A valine on a strand of PspAA, the PspA-associated protein from Aciditerrimonas ferrireducens, offers a binder two kinds of chemistry: a hydrophobic side chain and a polar backbone. The site around it includes leucines, a partly acidic loop and neighbouring helices.

The target sequence, possibly one domain of the protein: MIVRILGEGPYEVPDEEDRALGELDGQLEAAIEAGDQTRLDEVLGALLERVRAQGRALPADDLRPSDLVLPHEGSTVAELRALLAEGATPSGLATEP

The starting design, an 89-residue minibinder: MRRRRRRARRFDRWFALILRYLQRQYRRLRELKERRPPDYPEQLERMKRIYRALAADLLRRLGRFSRKRQRRVRAVLSRYDELIRELEQ

Backbone model:
């Protein structure tokens, strides 16, 4: 699968990682819902570390479709909440941080 | 759950992240225009290639998002294309 870390680039990760990455992505979503910046930092760090450790770096301009897109370290709860709410809601409800 | 659909939903959930990243990188591209550092041609080519990859991902998924988000994507990409064209002259 292709996992793109913004600011870093795409990785090719073995498909067998899908379950583990899915579980961490779920924990990331839960941390955002809870407004828990510390938990978000921990889970995001674990996600990025696993992708880098289990994946093979690809050229930054690789055009293969991304299966997962992850932020780089330092993303905030407020930013991610705004972005996810916009994606889950009908048009017109997005707010700027 | 189907693995393919779960991957697609995760990408759609993070779609706005690409848009925010491109908006921030637009400012950096304008700074490159202002400064014209010695490695300007190399930096421009790297930024263009990264932009094209991210834009392709956005455009591939565009119809899945709200009309407001579609308009934001199109506006960002249009301004990016205009700036890149300007920098190539």

All structures and binding outcomes here were predicted by computation, and none was measured. The binder had three helices, with the first two making most of the contacts. Each trial added mutations to the best design so far, called the template.

## Trial 1: R49A/F65Y

R49A/F65Y was predicted to be advantageous and became the template. On binder helix 2, A49 gave up arginine's salt bridge to target D61 but nestled against target A60 and D61. Binder loop position 65 made no lasting target contact before or after. A small side chain may suit the target loop, though neither mutation was tested alone.

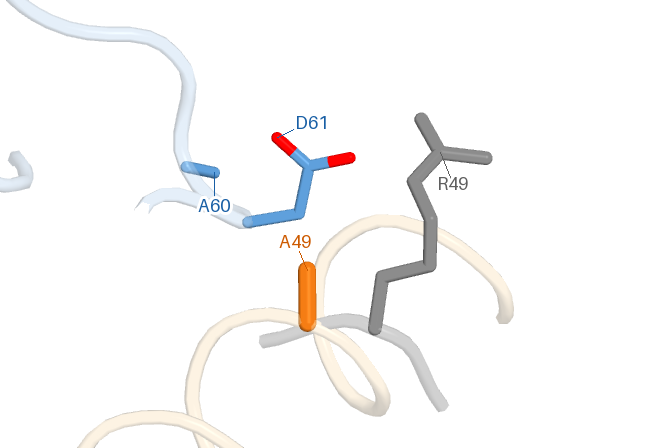
R49A beside target A60 and D61, with the old side chain gray, the new one orange and target residues blue. Each close-up shows one of several predicted models, with close polar atoms joined by dashes; the text follows the consensus of the predictions, so the two can differ.

## Trial 2: W14N/A16M/A53G

The prediction for W14N/A16M/A53G was also advantageous, and all three were kept. On helix 1, binder W14 had hydrogen-bonded to target D25 and leaned on L28, P71 and L84. N14 instead bonded to the backbone of target D67 and V69, and the pose shifted. Asparagine's amide both donates and accepts hydrogen bonds, a plausible match for exposed backbone. Binder M16 retained contact with target L83 and E86, while position 53 remained peripheral.

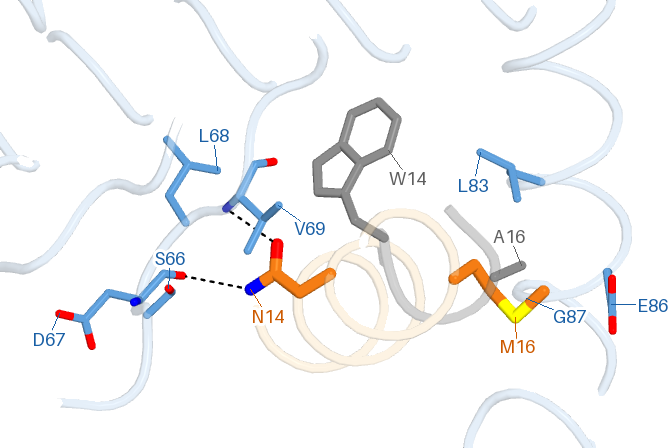
W14N and A16M with target D67, L68, V69, L83 and E86.

## Trial 3: N14W/G53A

N14W/G53A, a double reversion, was predicted to be damaging and was dropped. Binder W14 rested against target L28 without asparagine's backbone bonds, and binder L17 lost touch with target V69. Since binder position 53 only grazed the target either way, position 14 seemed the likelier cause.

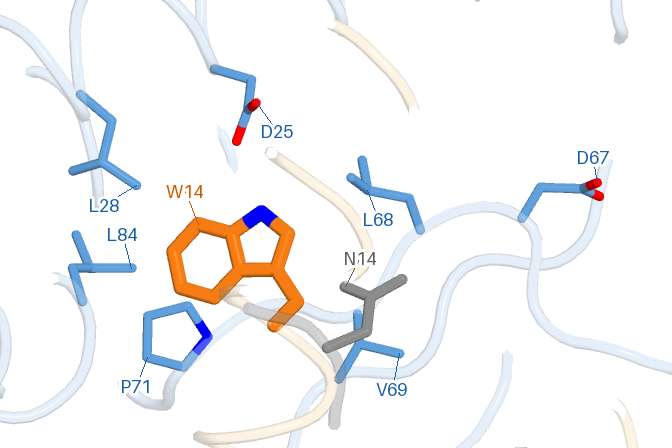
N14W among target D25, L28, D67 and V69.

## Trial 4: M16F/R52F/D57K

M16F/R52F/D57K came out as severely damaging in the prediction, so the template stood. No reliable pose emerged. In the template, binder M16 had touched target L83 and E86, while binder R52 and D57 had formed salt bridges with target D61 and R4, respectively. Lysine at 57 might repel that arginine, but the blame could not be apportioned.

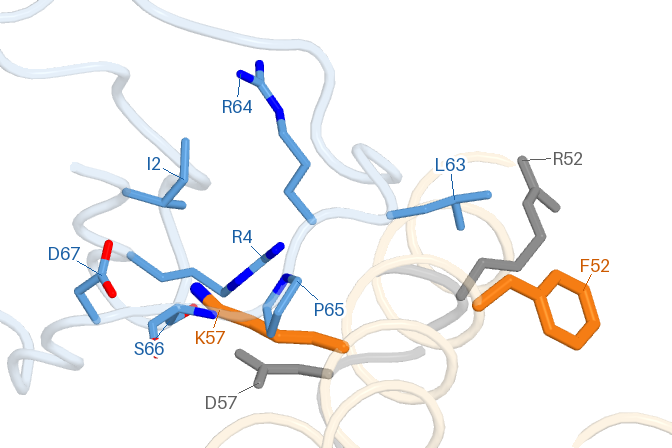
D57K and R52F laid onto the earlier design's pose, near target R4, L63, P65 and S66.

## Trial 5: N14W/R46Y/R60K

N14W/R46Y/R60K was predicted to be damaging and was set aside. In a shifted pose, binder W14 traded the backbone bonds for a hydrogen bond to target D25 and packing against L28, I32 and L84. On helix 2, Y46 added contacts with target E8 and A60, and K60 stayed against target P65. Those gains apparently did not offset the losses.

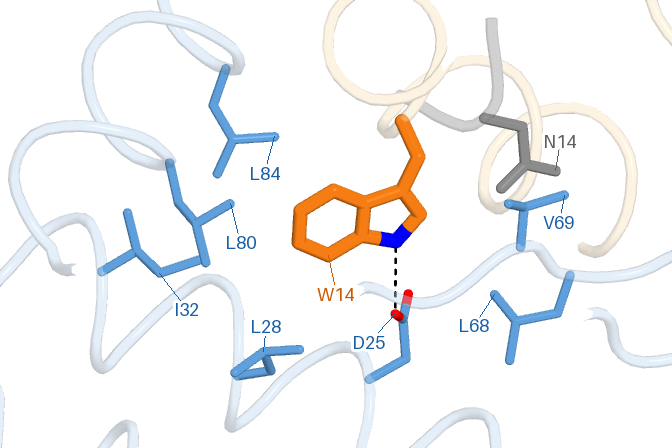
N14W with target D25, L28, I32 and L84.

## Trial 6: D57W/Y65S

Predicted to be strongly damaging, D57W/Y65S was not retained. Binder W57 still hydrogen-bonded to target S66 but lacked aspartate's salt bridge to target R4 and its packing against P65 and S66. Binder position 65 remained off the interface, making the lost charge pair and added bulk at 57 the more plausible explanation.

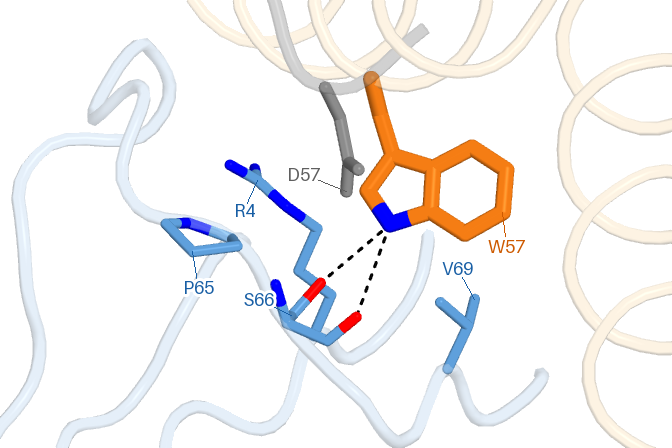
D57W near target R4, P65, S66 and V69.

## Trial 7: N14I/R61V

N14I/R61V was predicted to be highly damaging, leaving the template unchanged. Binder I14 touched target V69, but its hydrocarbon side chain could form no hydrogen bonds. On helix 2, V61 lost arginine's reach to target P65 and the S66 backbone. Both new residues are beta-branched, which may also have strained their helices.

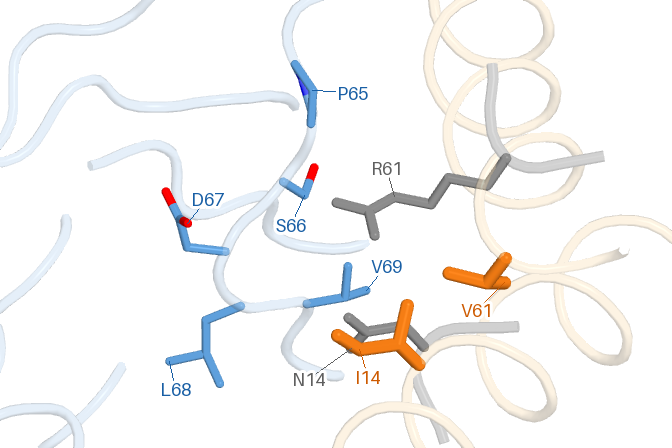
N14I and R61V along target P65 to V69.

## Trial 8: N14W/L54R

The prediction for N14W/L54R was severely damaging, and the pair was discarded. The binder could not be placed with confidence. Besides removing the amide at 14, the mutations put a charge on helix 2 where L54 had lain against target R4 and L6. Arginine would probably sit poorly beside another arginine and a leucine.

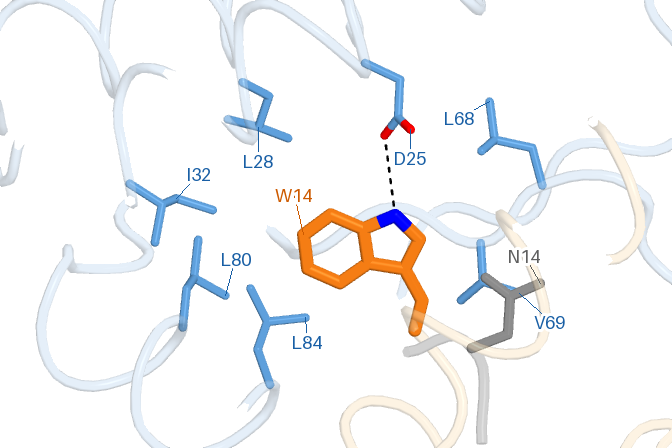
N14W with target D25, L28, L68 and V69.

## Trial 9: Y21R/P37D

Y21R/P37D was predicted to be strongly damaging and went no further. There was no dependable complex to inspect. On helix 1, Y21 had covered target L6 and G7, a surface that may prefer a ring to a charge. Binder P37 had made no steady contact, but replacing it could have altered its loop.

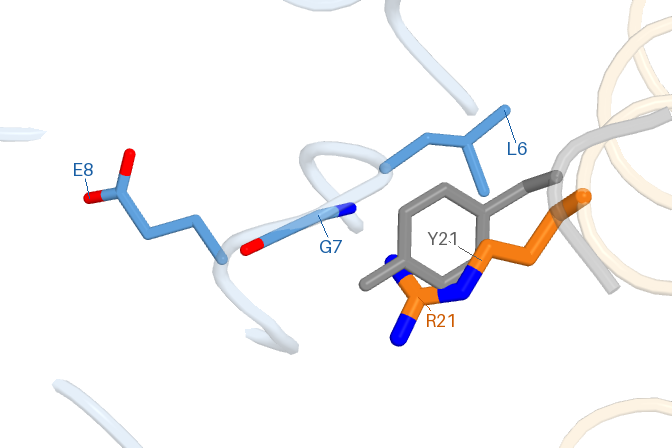
Y21R beside target L6, G7 and E8.

## Trial 10: N14Y/M16K

N14Y/M16K was predicted to be tolerated, with no clear gain, so the template stayed. The pose moved, and binder Y14 lay against target L68 and V69 without the backbone bonds. Binder K16 made new ones to target L84 and E86. These may have compensated, or tyrosine may simply have fitted acceptably.

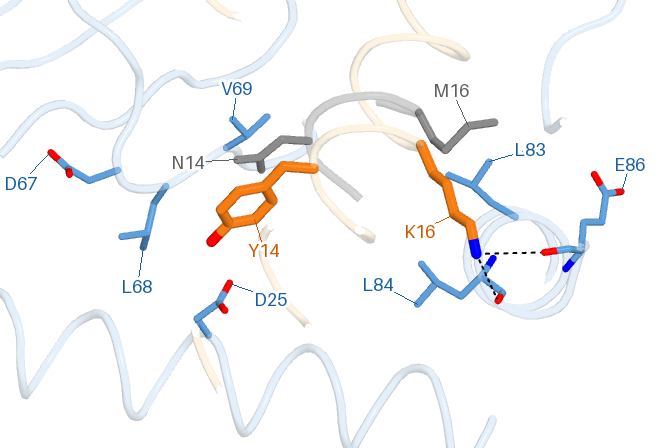
N14Y and M16K with target L68, V69, L83, L84 and E86.

## Trial 11: D12Q/N14L

D12Q/N14L, predicted to be damaging, was left behind. Binder position 12, on helix 1, touched target G87 either way. Binder L14 kept contact with target V69 but lost the backbone bonds as the pose shifted. Leucine is close to asparagine in size, suggesting that filling the space was not enough.

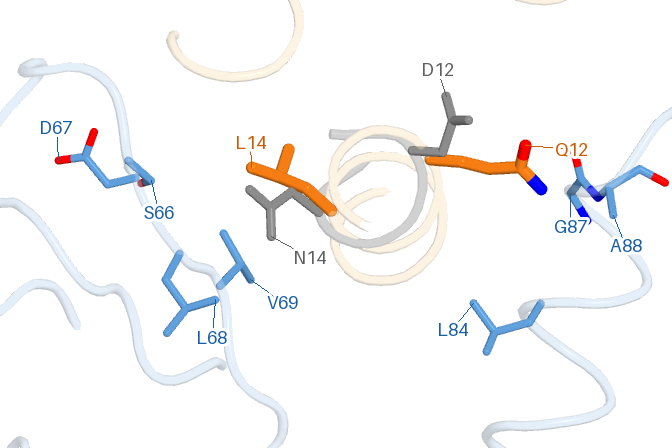
N14L and D12Q near target D67, V69 and G87.

## Trial 12: R24E/I50T

R24E/I50T was predicted to be advantageous and became the new template. On helix 1, E24 gave up a salt bridge to target E79, while T50 on helix 2 only brushed target A60. These contacts did not explain the gain. It may have been indirect, as binder Y21 acquired a hydrogen bond to the target G7 backbone and binder R69 settled against target G87.

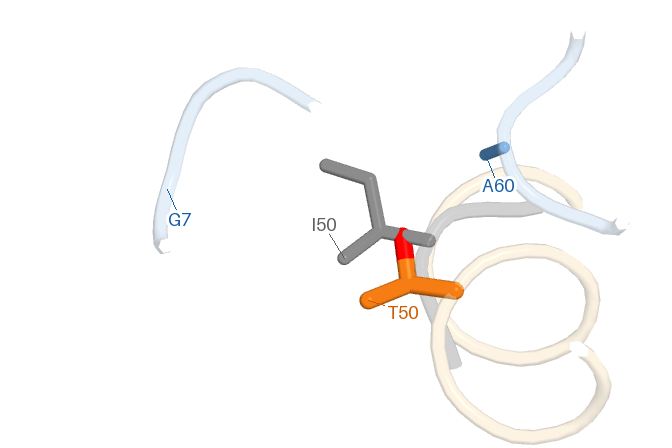
I50T near target G7 and A60.

## Trial 13: M16L/A49R/R69L

The prediction rated M16L/A49R/R69L as tolerated, about level with the template, which was kept. Binder L16 and helix 3's L69 both reached target L93, but R69's backbone bonds to target G87 and T89 disappeared. Binder R49 touched target D61 without a salt bridge. New hydrophobic packing may have balanced the lost polar contacts.

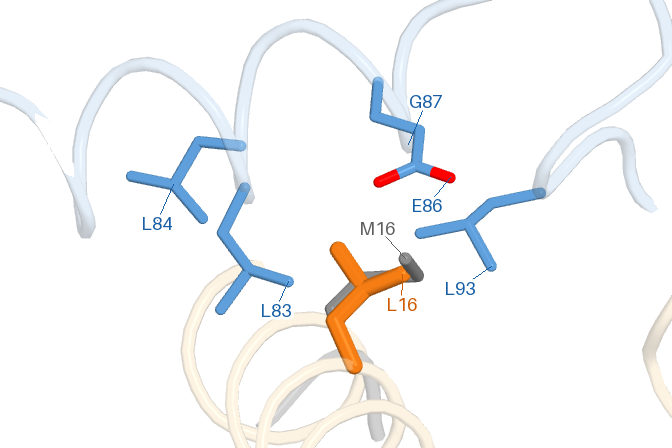
M16L among target L83, L84, E86, G87 and L93.

## Trial 14: R9H/I18F

R9H/I18F was predicted to be severely damaging and was rejected. Its position on the target was uncertain. In the template's first helix, R9 had formed a salt bridge with target E29, and I18 had rested on target V69. Mostly neutral histidine could have weakened the charge pair, and phenylalanine could have crowded the valine.

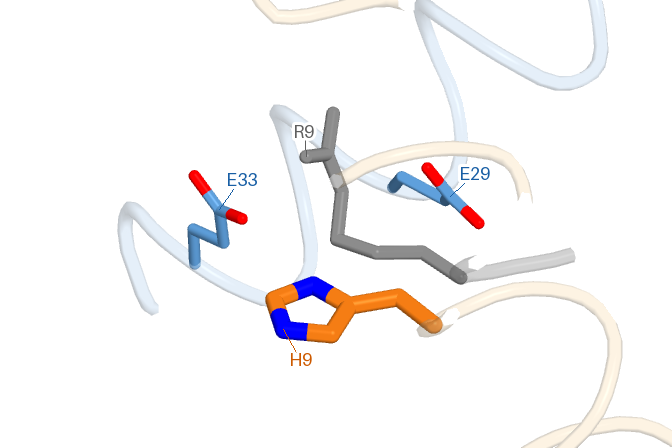
R9H beside target E29 and E33.

## Trial 15: R61A/Y80W

Predicted to be advantageous, R61A/Y80W was carried forward. Binder A61 lost the bond to the target S66 backbone, and position 80 on helix 3 stayed clear of the target. Elsewhere, binder R72 gained a salt bridge to target E86. The mutated residues' contacts offered no explanation, but the result suggested that losing R61's contacts had not by itself sunk trial 7.

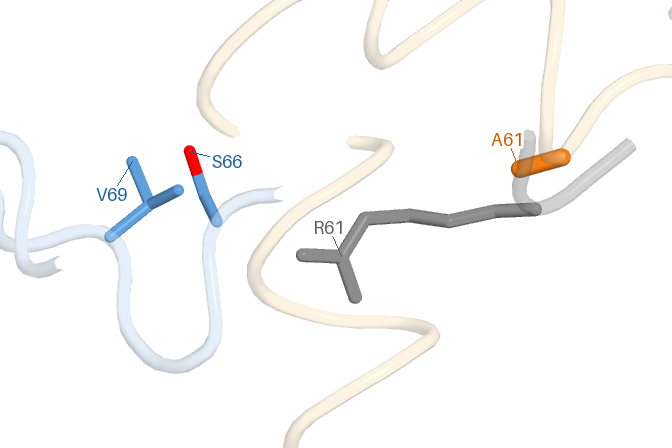
R61A near target S66 and V69.

## Trial 16: R10I/N14I/R52A

R10I/N14I/R52A was predicted to be highly damaging, and the template held. Binder positions 10 and 52 lost their salt bridges to target D25 and D61, respectively, and binder I14 kept only its packing against target V69. The pose shifted, perhaps because so much polar anchoring vanished together.

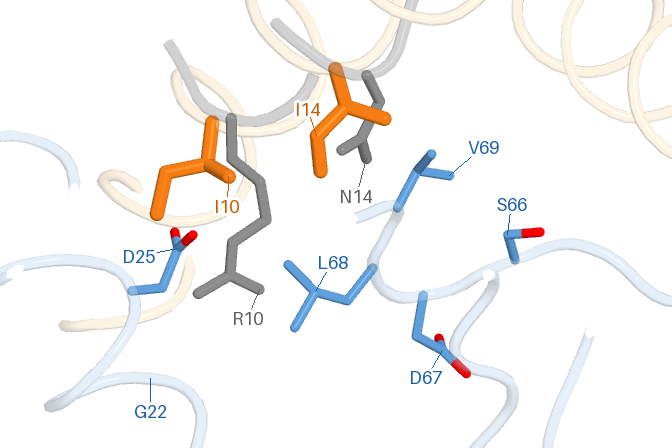
N14I and R10I with target D25, D67, L68 and V69.

## Trial 17: R6S/N14R/D57Q

The computed outcome for R6S/N14R/D57Q was strongly damaging, so it was not adopted. Binder R6 had been marginal, and S6 made no lasting contact. In an altered pose, binder R14 bonded to the backbone of target D67 but not V69. Binder Q57 still hydrogen-bonded to target S66 but lost the bond to its backbone and the salt bridge to target R4, again hinting that the negative charge mattered.

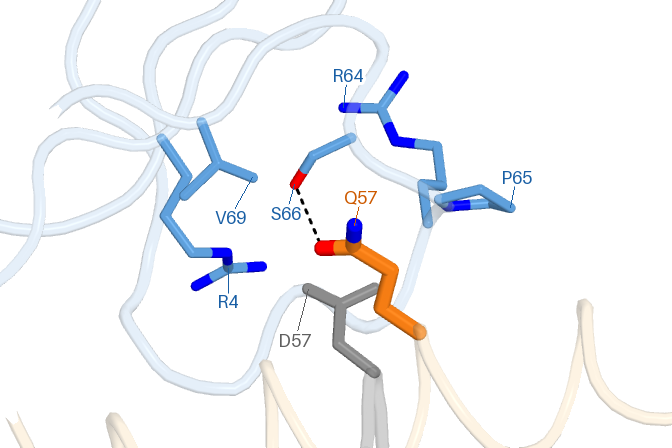
D57Q near target R4, P65 and S66.

## Trial 18: R5G/Q23E/L44F

R5G/Q23E/L44F was predicted to be advantageous and was kept. These binder positions, in the opening loop, helix 1 and helix 2, had no persistent target contacts before or after. Binder R9 gained packing against target E29, while binder R13 and R52 lost salt bridges to target E29 and D61. The contacts left the improvement unexplained.

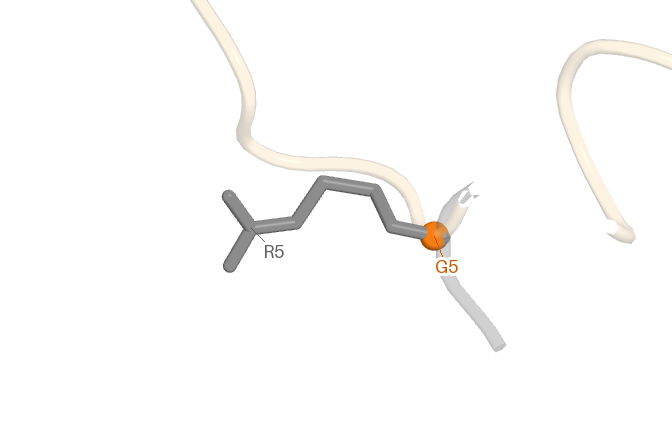
R5G, with no target residue close enough to be drawn.

## The design and the site

The best design came from trial 18. It carried R5G/W14N/A16M/Q23E/R24E/L44F/R49A/I50T/A53G/R61A/F65Y/Y80W and was predicted to be far better than the start, with a confidently modelled interface.

Its sequence: MRRRGRRARRFDRNFMLILRYLEEQYRRLRELKERRPPDYPEQFERMKATYRGLAADLLRALGRYSRKRQRRVRAVLSRWDELIRELEQ

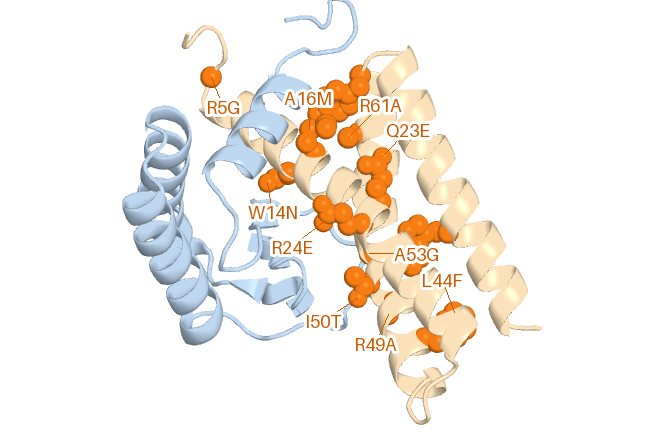
The whole final complex, with the target pale blue, the binder pale orange and side chains that differ from the start as orange spheres.

The predictions favored a binder that hydrogen-bonded to the target backbone from S66 to V69. Asparagine at binder position 14 engaged target D67 and V69, and aspartate at 57 joined target S66 and R4. Around them, binder M16, L17, I18, Y21 and L54 supplied hydrophobic surface for target L6, V69, P71 and L83. Binder arginines at 9, 13, 20 and 72 met the acidic target residues D25, E29 and E86. Not every salt bridge was needed, since those from binder positions 24, 49 and 52 disappeared as the design improved.

Because mutations always came in groups, the warnings remain inferences. The predictions favored keeping binder D57, as every variant lacking it fared far worse. They also disfavored tryptophan, isoleucine, leucine and arginine at 14, where tyrosine was tolerated alongside K16. Finally, they argued against histidine at 9 combined with extra bulk at 18, and against putting arginine into the hydrophobic contacts at 21 and 54.